Substitutions in a minibinder against a tetratricopeptide repeat protein

The target, a tetratricopeptide repeat protein from Alphaproteobacteria: MNQNPSHRCPDADIAQLLGLAGTNDAELAARVVDLIRAYPSDERLHFLEGSLLAAGRDYEAAAKAMARAIELAPSFAIARFQLGFLQLTSGRPDAARATWASLRHAQGEDPLRFFVEGLDHLIRDEFDEAIRLLERGMAVNTQNAPLNHDMGLLIGEMRARQAGVGGDDGGDVSVASAAQQLLQQAALKSTRH

The starting 63-residue minibinder: MKTLEEIIKKVAKKILKELEKNFDPEKYNPLYEEFKKGIEEGEFGFLVSFYFRYFLYFVLIKN

Predicted structure:
């Protein structure tokens, strides 16, 4: 199955695509189409296509592209998480939970497992359990600070609803740190060669 | 379901507010425009795109 090296897009070409992200999305989309024609079995290209389609708000096509990536690589955990989240935010919570099924069997302290388990509880309005699990995922997630930031915002809103008033839980230092990290990384990309 | 949707909408608005406070107008960011447009149209699937770009860039490609 992996006997043909031309089966996968070279990493250098993927890196060039990612250099266009956020600065020239039209050229990025055209390049991804061309590379999918050349490397139709590279799951990374289908996942990137799905993200671009979601950015253009074509959510049906985005879900299909992400599902293709999962078919090609069933252990592609971030693609599975993102497809489920897209299904959830499209009003399909049962589909999201089905998509996430294999993430619940991840071994050890896996942040995506904790996040999915927390989101399961949020879907059922079980805020105490959801908050506990999202916080546990954030504590072990050292590689994706933007994801921690967004989980923290979910926690803050759940806590506000439990209090029956607007969210006045100040002192979310981890949320501020995640937002600061995102802005710092964006500034570094714009100022570095 | 409606509770979840309302939570996600409020989270998306907070993300946009944070970007507005810290956005340098000379460093235009196309992601900001997509967030703003999505929120104005009552959509929040764009949050998937935001996560993917950062996660793919930092986790799968950049070593």
């Amino acid at each position: 199955m992996n006997q043909n090296p031309s089966h996968r897009c070279p990493d250098a070409d993927i890196a060039q695509l990612l250099g266009l992200a956020g600065t020239n999305d039209a050229e990025l989309a055209a390049r991804v189409v061309d590379l999918i024609r050349a490397y139709p079995s590279d799951e990374r290209l289908h996942f990137l296509e799905g993200s671009l389609l979601a950015a253009g708000r074509d959510y049906e096509a985005a879900a299909k592209a992400m599902a293709r990536a999962i078919e090609l690589a069933p252990s592609f955990a971030i693609a599975r998480f993102q497809l489920g989240f897209l299904q959830l935010t499209s009003g399909r919570p049962d589909a999201a939970r089905a998509t996430w099924a294999s993430l619940r069997h991840a071994q050890g302290e896996d942040p995506l497992r904790f996040f999915v388990e927390g989101l399961d509880h949020l879907i059922r309005d079980e805020f105490d359990e959801a908050i506990r699990l999202l916080e546990r995922g954030m504590a072990v997630n050292t590689q994706n600070a933007p994801l921690n930031h967004d989980m923290g915002l979910l926690i803050g809103e759940m806590r506000a609803r439990q209090a029956g008033v607007g969210g006045d839980d100040g002192g979310d230092v981890s949320v501020a740190s995640a937002a600061q990290q995102l802005l710092q990384q964006a500034a570094l990309k714009s100022t570095r060669h | 379901m409606k509770t979840l949707e309302e939570i996600i909408k409020k989270v998306a608005k907070k993300i946009l507010k944070e970007l507005e406070k810290n956005f340098d107008p000379e460093k235009y960011n196309p992601l900001y425009e997509e967030f703003k447009k999505g929120i104005e149209e009552g959509e929040f699937g764009f949050l998937v795109s935001f996560y993917f770009r950062y996660f793919l860039y930092f986790v799968l490609i950049k070593n």

The site lay mostly on the target's helices. The binder's first helix rested on target Leu88, Leu122, Phe127, Leu153 and Leu154, beside Glu157 and Arg161. Its second helix passed target Arg57, while the following loop and third helix reached target Phe85, Asp150 and Leu18. All structures and binding changes here were computed, and none was measured. Each candidate was built on the parent sequence, meaning the best design up to that point.

The first candidate combined Glu43Arg, Phe50Val and Phe55Asp. In the loop, Glu43 had formed a salt bridge with target Arg57 and Phe50 had touched target Leu182, while Phe55 in the third helix had lain against target Ile78 and Asn144. The set was expected to weaken the complex. No reliable pose emerged, so charge repulsion at Arg57 and lost aromatic packing were only possible explanations.

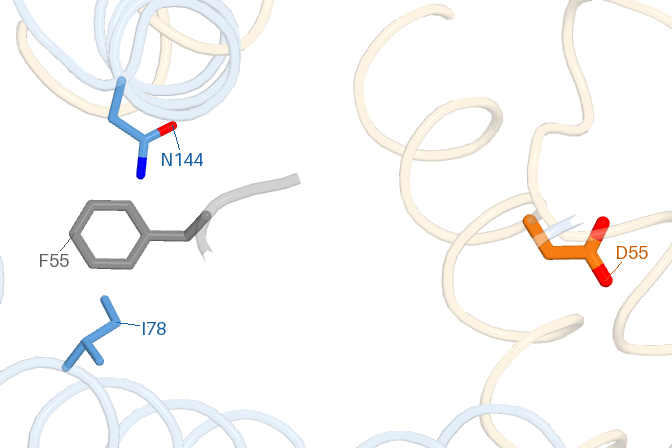
Phe55Asp laid onto the parent's pose near target Ile78 and Asn144, with the old side chain gray, the new one orange and target residues blue. These views use one predicted model apiece and draw its polar contacts as dashes; only those that persist from model to model count as bonds in the text.

Glu34Asn and Lys37Glu changed the second helix, where Glu34 had paired with target Arg57 and Lys37 had sat against that same positive side chain. Next to the parent sequence, this variant was predicted to bind better. Asn34 hydrogen-bonded to target Arg57 and the backbone of target Ala55, and Glu37 took over the salt bridge. Removing a like-charge pairing may have helped, and both substitutions were kept.

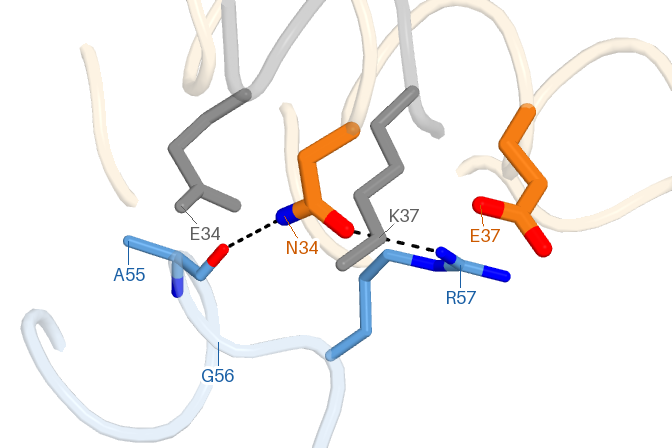
Glu34Asn and Lys37Glu with target Ala55, Gly56 and Arg57.

Asn34Ser and Glu37Lys revisited those contacts, together with Phe52Leu at a loop residue that had packed against target Phe47, Leu48 and Ser51. Applied to the parent sequence, they were roughly neutral for predicted binding and were not adopted. Ser34 kept the bond to target Ala55, Lys37 touched target Arg57 without a salt bridge, and Leu52 reached only target Ser51. These losses did not explain the tie, which cautioned against crediting Glu37 alone for the earlier gain.

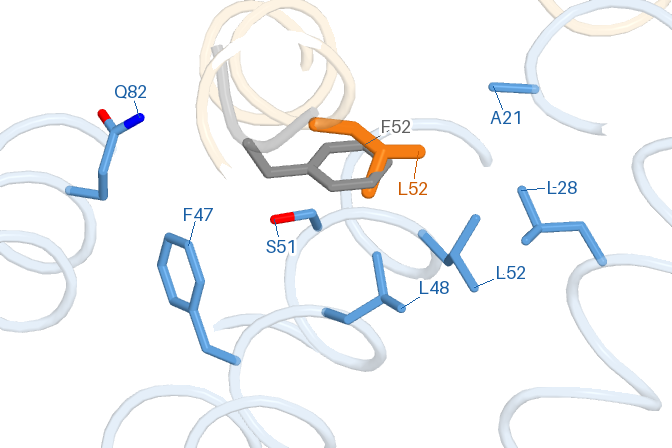
Phe52Leu with target Phe47, Leu48 and Ser51.

The next candidate carried Phe44Tyr, Phe55Tyr and Phe58Glu. Phe44 in the loop had met target Thr89 through packing and a backbone hydrogen bond. Phe55 had contacted target Ile78, Gln82, Asn144 and Leu147, and Phe58 had grazed target Gln143. The trio was expected to strengthen the complex and was carried forward. Tyr44 stayed on Thr89, Glu58 remained peripheral, and Tyr55 settled among target Phe47, Phe76 and Ile78, which plausibly suited its ring.

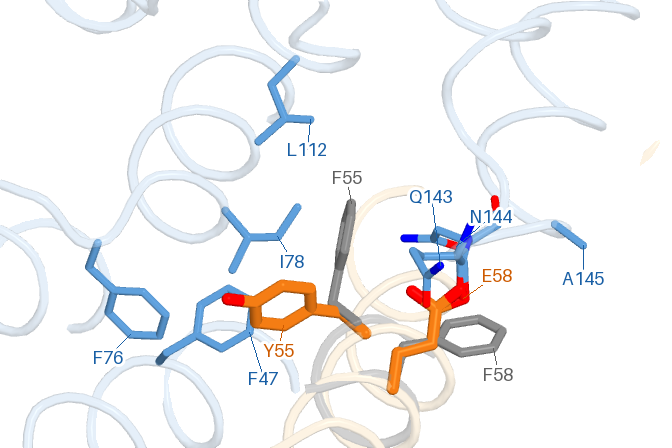
Phe55Tyr and Phe58Glu with target Phe47, Phe76, Ile78 and Gln143.

Glu5Asp, Leu47Tyr and Ser49Ala followed. Glu5 in the first helix had no lasting contact. In the loop, Leu47 had brushed target Phe85 and Thr89, and Ser49 had rested on target Ser51 and Ala55. This variant was modelled as binding worse than its parent. Tyr47 packed against Phe85, but the binder shifted, Ala49 hardly reached its partners, and binder Leu56 left target Leu18. Those losses may have outweighed the new ring contact.

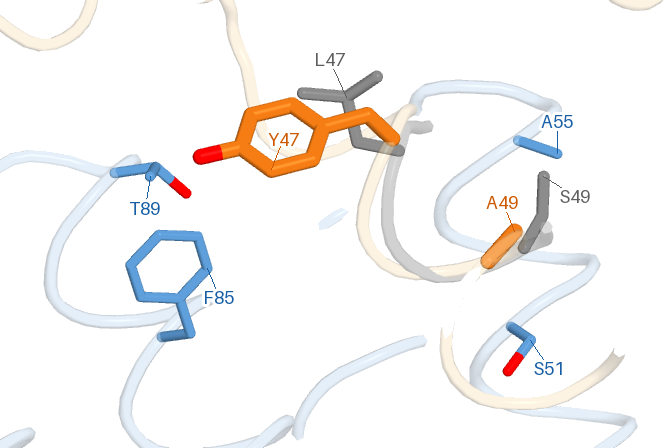
Ser49Ala and Leu47Tyr with target Ser51, Ala55, Phe85 and Thr89.

Asn29Lys in the second helix came with Phe50Tyr and Phe52Arg in the loop. In this parent, only Phe52 of the three had steady partners, target Leu48 and Ser51. Together the substitutions favored binding in the prediction, and all were kept. The pose moved and Arg52 formed a salt bridge with target Asp150, while Lys29 and Tyr50 made no consistent contact. The new charge pair was a likely contributor, though it was not tested alone.

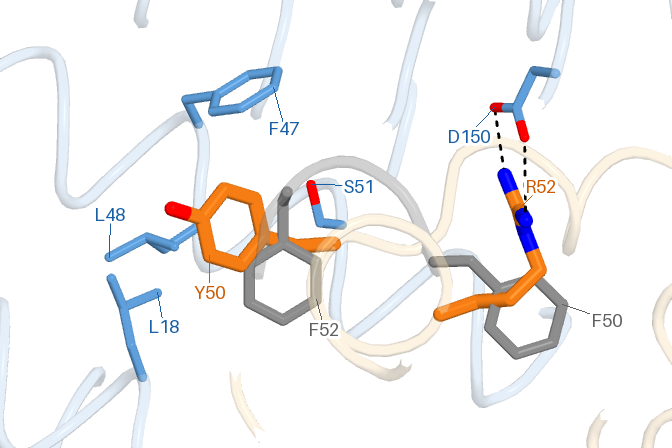
Phe52Arg and Phe50Tyr, with the old binder laid onto the new pose, near target Leu48, Ser51 and Asp150.

Lys10Glu replaced a first-helix residue lying against target Glu157, and Tyr50Phe replaced one with no stable partner. The pair was expected to leave the complex about unchanged, so the parent stayed. In a shifted pose, Phe50 packed against target Ala21, Leu28, Leu48 and Ser51, while Glu10 put a negative charge beside Glu157. Added packing and repulsion may have cancelled.

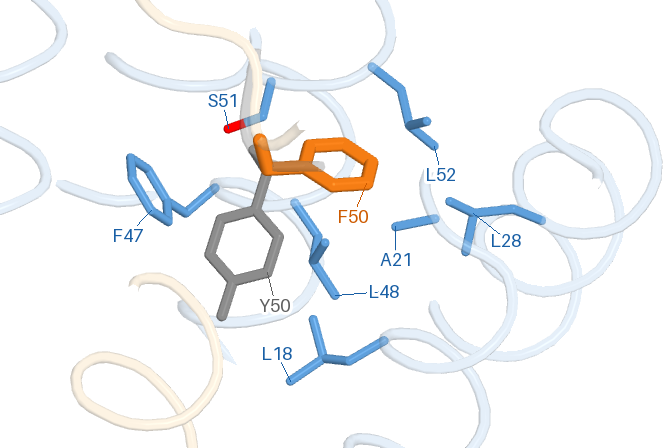
Tyr50Phe with target Ala21, Leu28, Leu48 and Ser51.

Lys21Glu altered a first-helix position without steady contacts, and Phe46Gly removed a loop ring that had only skimmed target Ala54 and Tyr59. Compared with the parent sequence, the variant was predicted to bind better, and it became the new parent. Neither new residue gained a partner, but binder Leu47, Tyr51 and Arg52 now packed against target Thr89, Pro146 and Ser51, respectively. Glycine's flexibility perhaps let the loop resettle.

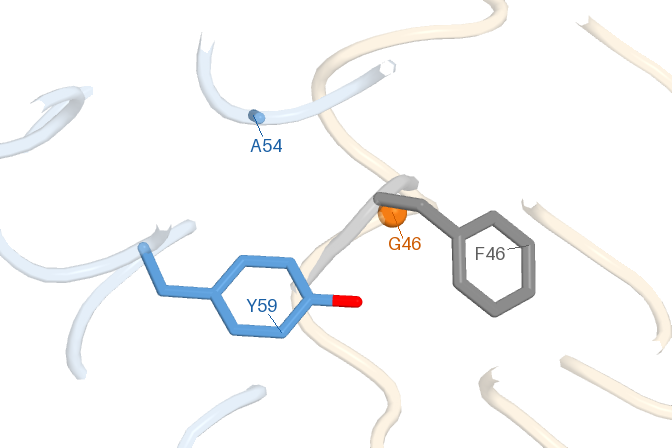
Phe46Gly with target Ala54 and Tyr59.

Ile8Leu and Leu47Arg changed neighbors of target Thr89, with Ile8 in the first helix also touching target Leu88. Applied to the parent sequence, they strongly disfavored predicted binding. Leu8 kept only Thr89, and Arg47 hydrogen-bonded to target Tyr59. As the pose shifted, binder Tyr44 lost its backbone bond to Thr89 and binder Val48 left target Phe85, suggesting a poorly seated loop.

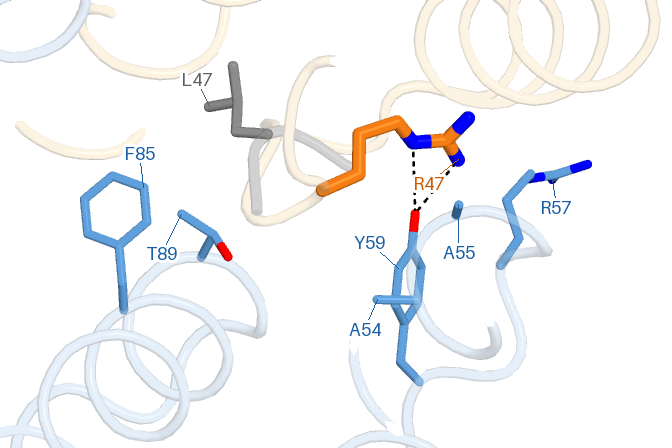
Leu47Arg with target Tyr59, Phe85 and Thr89.

Another candidate joined Leu47Arg to Tyr54Ser and Lys62Leu. Leu47 had lain on target Thr89, Tyr54 in the third helix on target Pro146, and Lys62 had no regular partner. The combination was expected to weaken the complex greatly. Arg47 hydrogen-bonded to target Ser90, Ser54 stayed on Pro146, and Leu62 reached target Gln143. The same Tyr44 and Val48 contacts disappeared again, and Arg47 again had no acidic partner, either of which could have been costly.

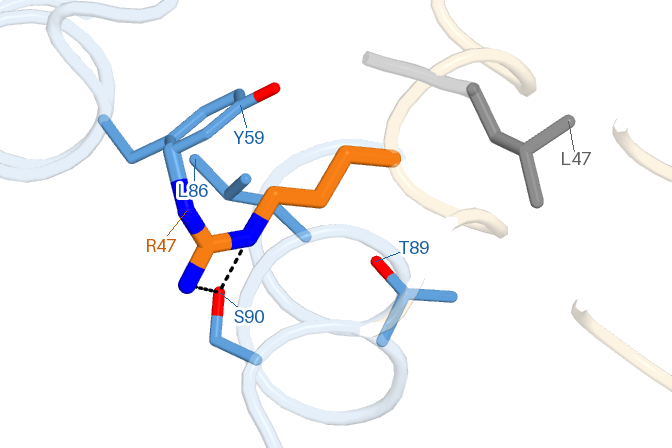
Leu47Arg, with the old binder laid onto the new pose, near target Tyr59, Leu86, Thr89 and Ser90.

Tyr44Lys, Arg53Gly and Tyr54Ser were then combined. Tyr44 had held target Thr89, Arg53 in the third helix had bonded to the backbone of target Ala21, and Tyr54 had covered target Pro146. Next to its parent, this variant was predicted to bind far worse. It could not be placed with confidence, although removing two rings and putting glycine in a helix might have undermined both packing and fold.

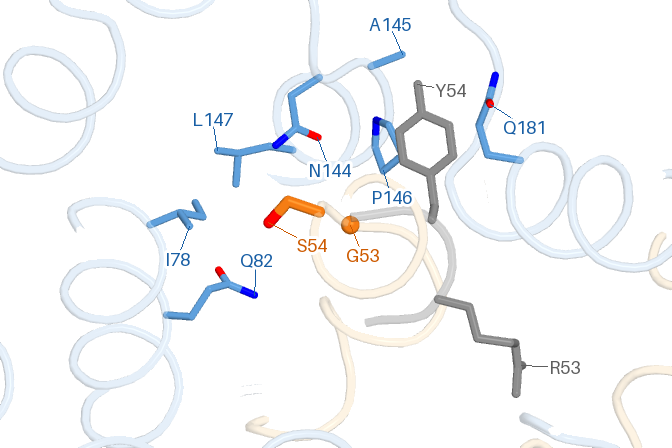
Tyr54Ser and Arg53Gly laid onto the parent's pose near target Asn144, Pro146 and Leu147.

Leu47Arg and Tyr54Ser were also tried with Val48Pro. The old residues had packed against target Thr89, target Pro146 and, for Val48, target Phe85 and Leu86. This set favored binding in the model and was carried forward. In the shifted pose, Arg47 lay against Phe85 and formed a salt bridge with target Asp150, while binder Gly45 gained a backbone bond to Thr89. Pro48 and Ser54 had no steady contacts. Proline may have reshaped the loop so that arginine found the countercharge it had lacked before.

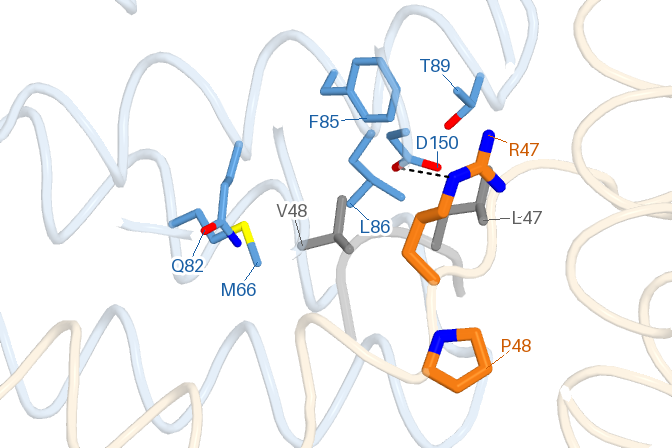
Leu47Arg and Val48Pro with target Phe85, Leu86, Thr89 and Asp150.

Ile7Glu and Tyr44Lys came next. Ile7 in the first helix had packed against target Phe127, Glu157 and Arg161, whereas Tyr44 now only grazed target Thr89. The pair was expected to weaken the complex severely, and no dependable pose was found. Burying an acid beside Phe127 and Glu157 was a plausible cause, but Tyr44Lys had also appeared in an earlier candidate that could not be placed.

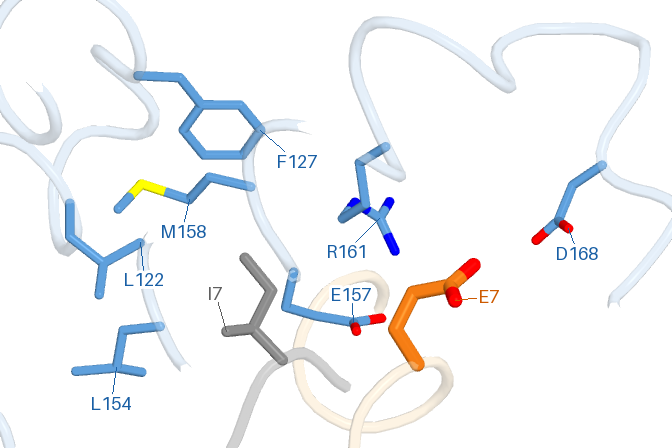
Ile7Glu laid onto the parent's pose near target Phe127, Glu157 and Arg161.

Glu41Ser, Glu43Arg and Glu58Arg removed three acids. Glu41, in the second helix, and Glu43 had both formed salt bridges with target Arg57, while Glu58 had scarcely touched target Asn144. Relative to the parent sequence, predicted binding was far worse. With no trustworthy pose to inspect, the inference was that Arg57 needed acidic neighbors, consistent with the earlier candidate containing Glu43Arg.

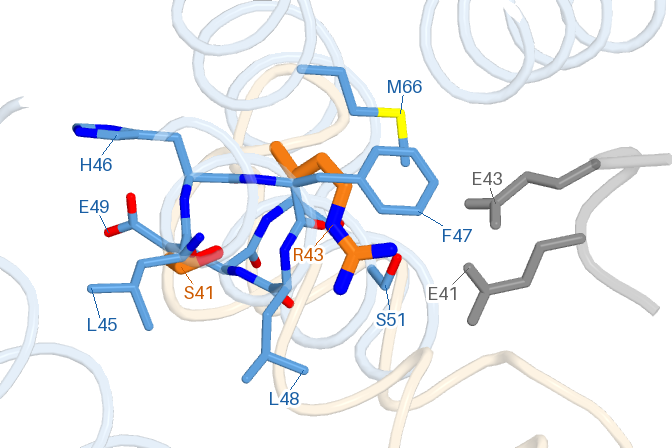
Glu43Arg and Glu41Ser laid onto the parent's pose, with target Phe47, Leu48, Glu49 and Met66 drawn.

Leu4Trp, Tyr51Arg and Leu60Asp spanned the interface. Leu4 had sat among target Leu88, Pro93 and Leu122, Tyr51 on target Ser51, Ala54 and Ala55, and Leu60 against target Ile14, Arg44 and Leu48. Together they heavily disfavored computed binding. The binder took a different pose, in which Trp4 added contacts with target Ile123 and Asp125 but Arg51 and Asp60 had no steady partners. Putting charges on largely nonpolar patches probably cost more than tryptophan could return.

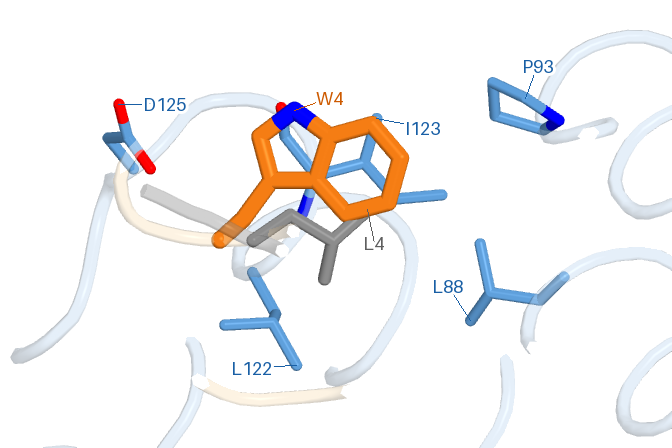
Leu4Trp with target Leu88, Pro93, Leu122, Ile123 and Asp125.

Ile8Glu, Val11Pro and Leu56Lys replaced residues that had packed against target Leu88 and Thr89, Leu153 and Leu154, and Leu18 and Ser51, respectively. They were expected to weaken the complex sharply. No convincing pose resulted. Charges facing leucines and a proline within the first helix were all plausible liabilities.

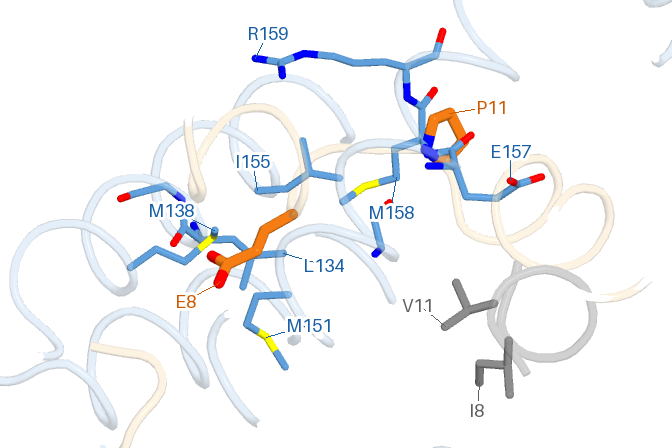
Ile8Glu and Val11Pro laid onto the parent's pose near target Met151, Leu154 and Met158.

The best design was therefore the candidate that added Leu47Arg, Val48Pro and Tyr54Ser. It had a confidently modelled interface and was predicted to bind far better than the start.

Its sequence: MKTLEEIIKKVAKKILKELEENFDPEKYKPLYENFKEGIEEGEYGGRPSYYRRSYLYEVLIKN

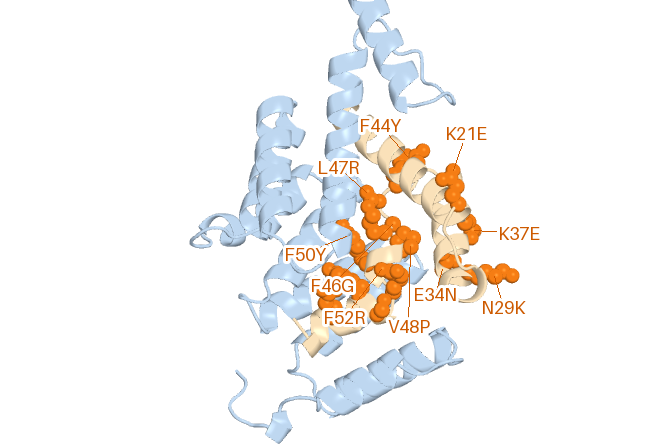
The final complex, with the target pale blue, the binder pale orange and side chains that differ from the start as orange spheres.

The predictions favored nonpolar side chains at binder positions 4, 7, 8 and 11, covering target Leu88, Leu122, Phe127, Leu153 and Leu154, and at 56 and 60, facing target Leu18, Ile14 and Leu48. They favored acids around target Arg57, especially at binder positions 41 and 43. Target Asp150 was met by binder Arg47 and Tyr50, with arginine favored at 47 only alongside Pro48 and Ser54. Rings suited binder position 51, on target Ala54 and Ala55, and position 55, where tyrosine finally hydrogen-bonded to target Gln82 and Asn144.

The predictions argued against charges on the nonpolar patches, arginine at 43, lysine at 44, and proline or glycine in the contacting helices. Since every candidate changed several residues, these preferences were inferred from combinations rather than established one position at a time.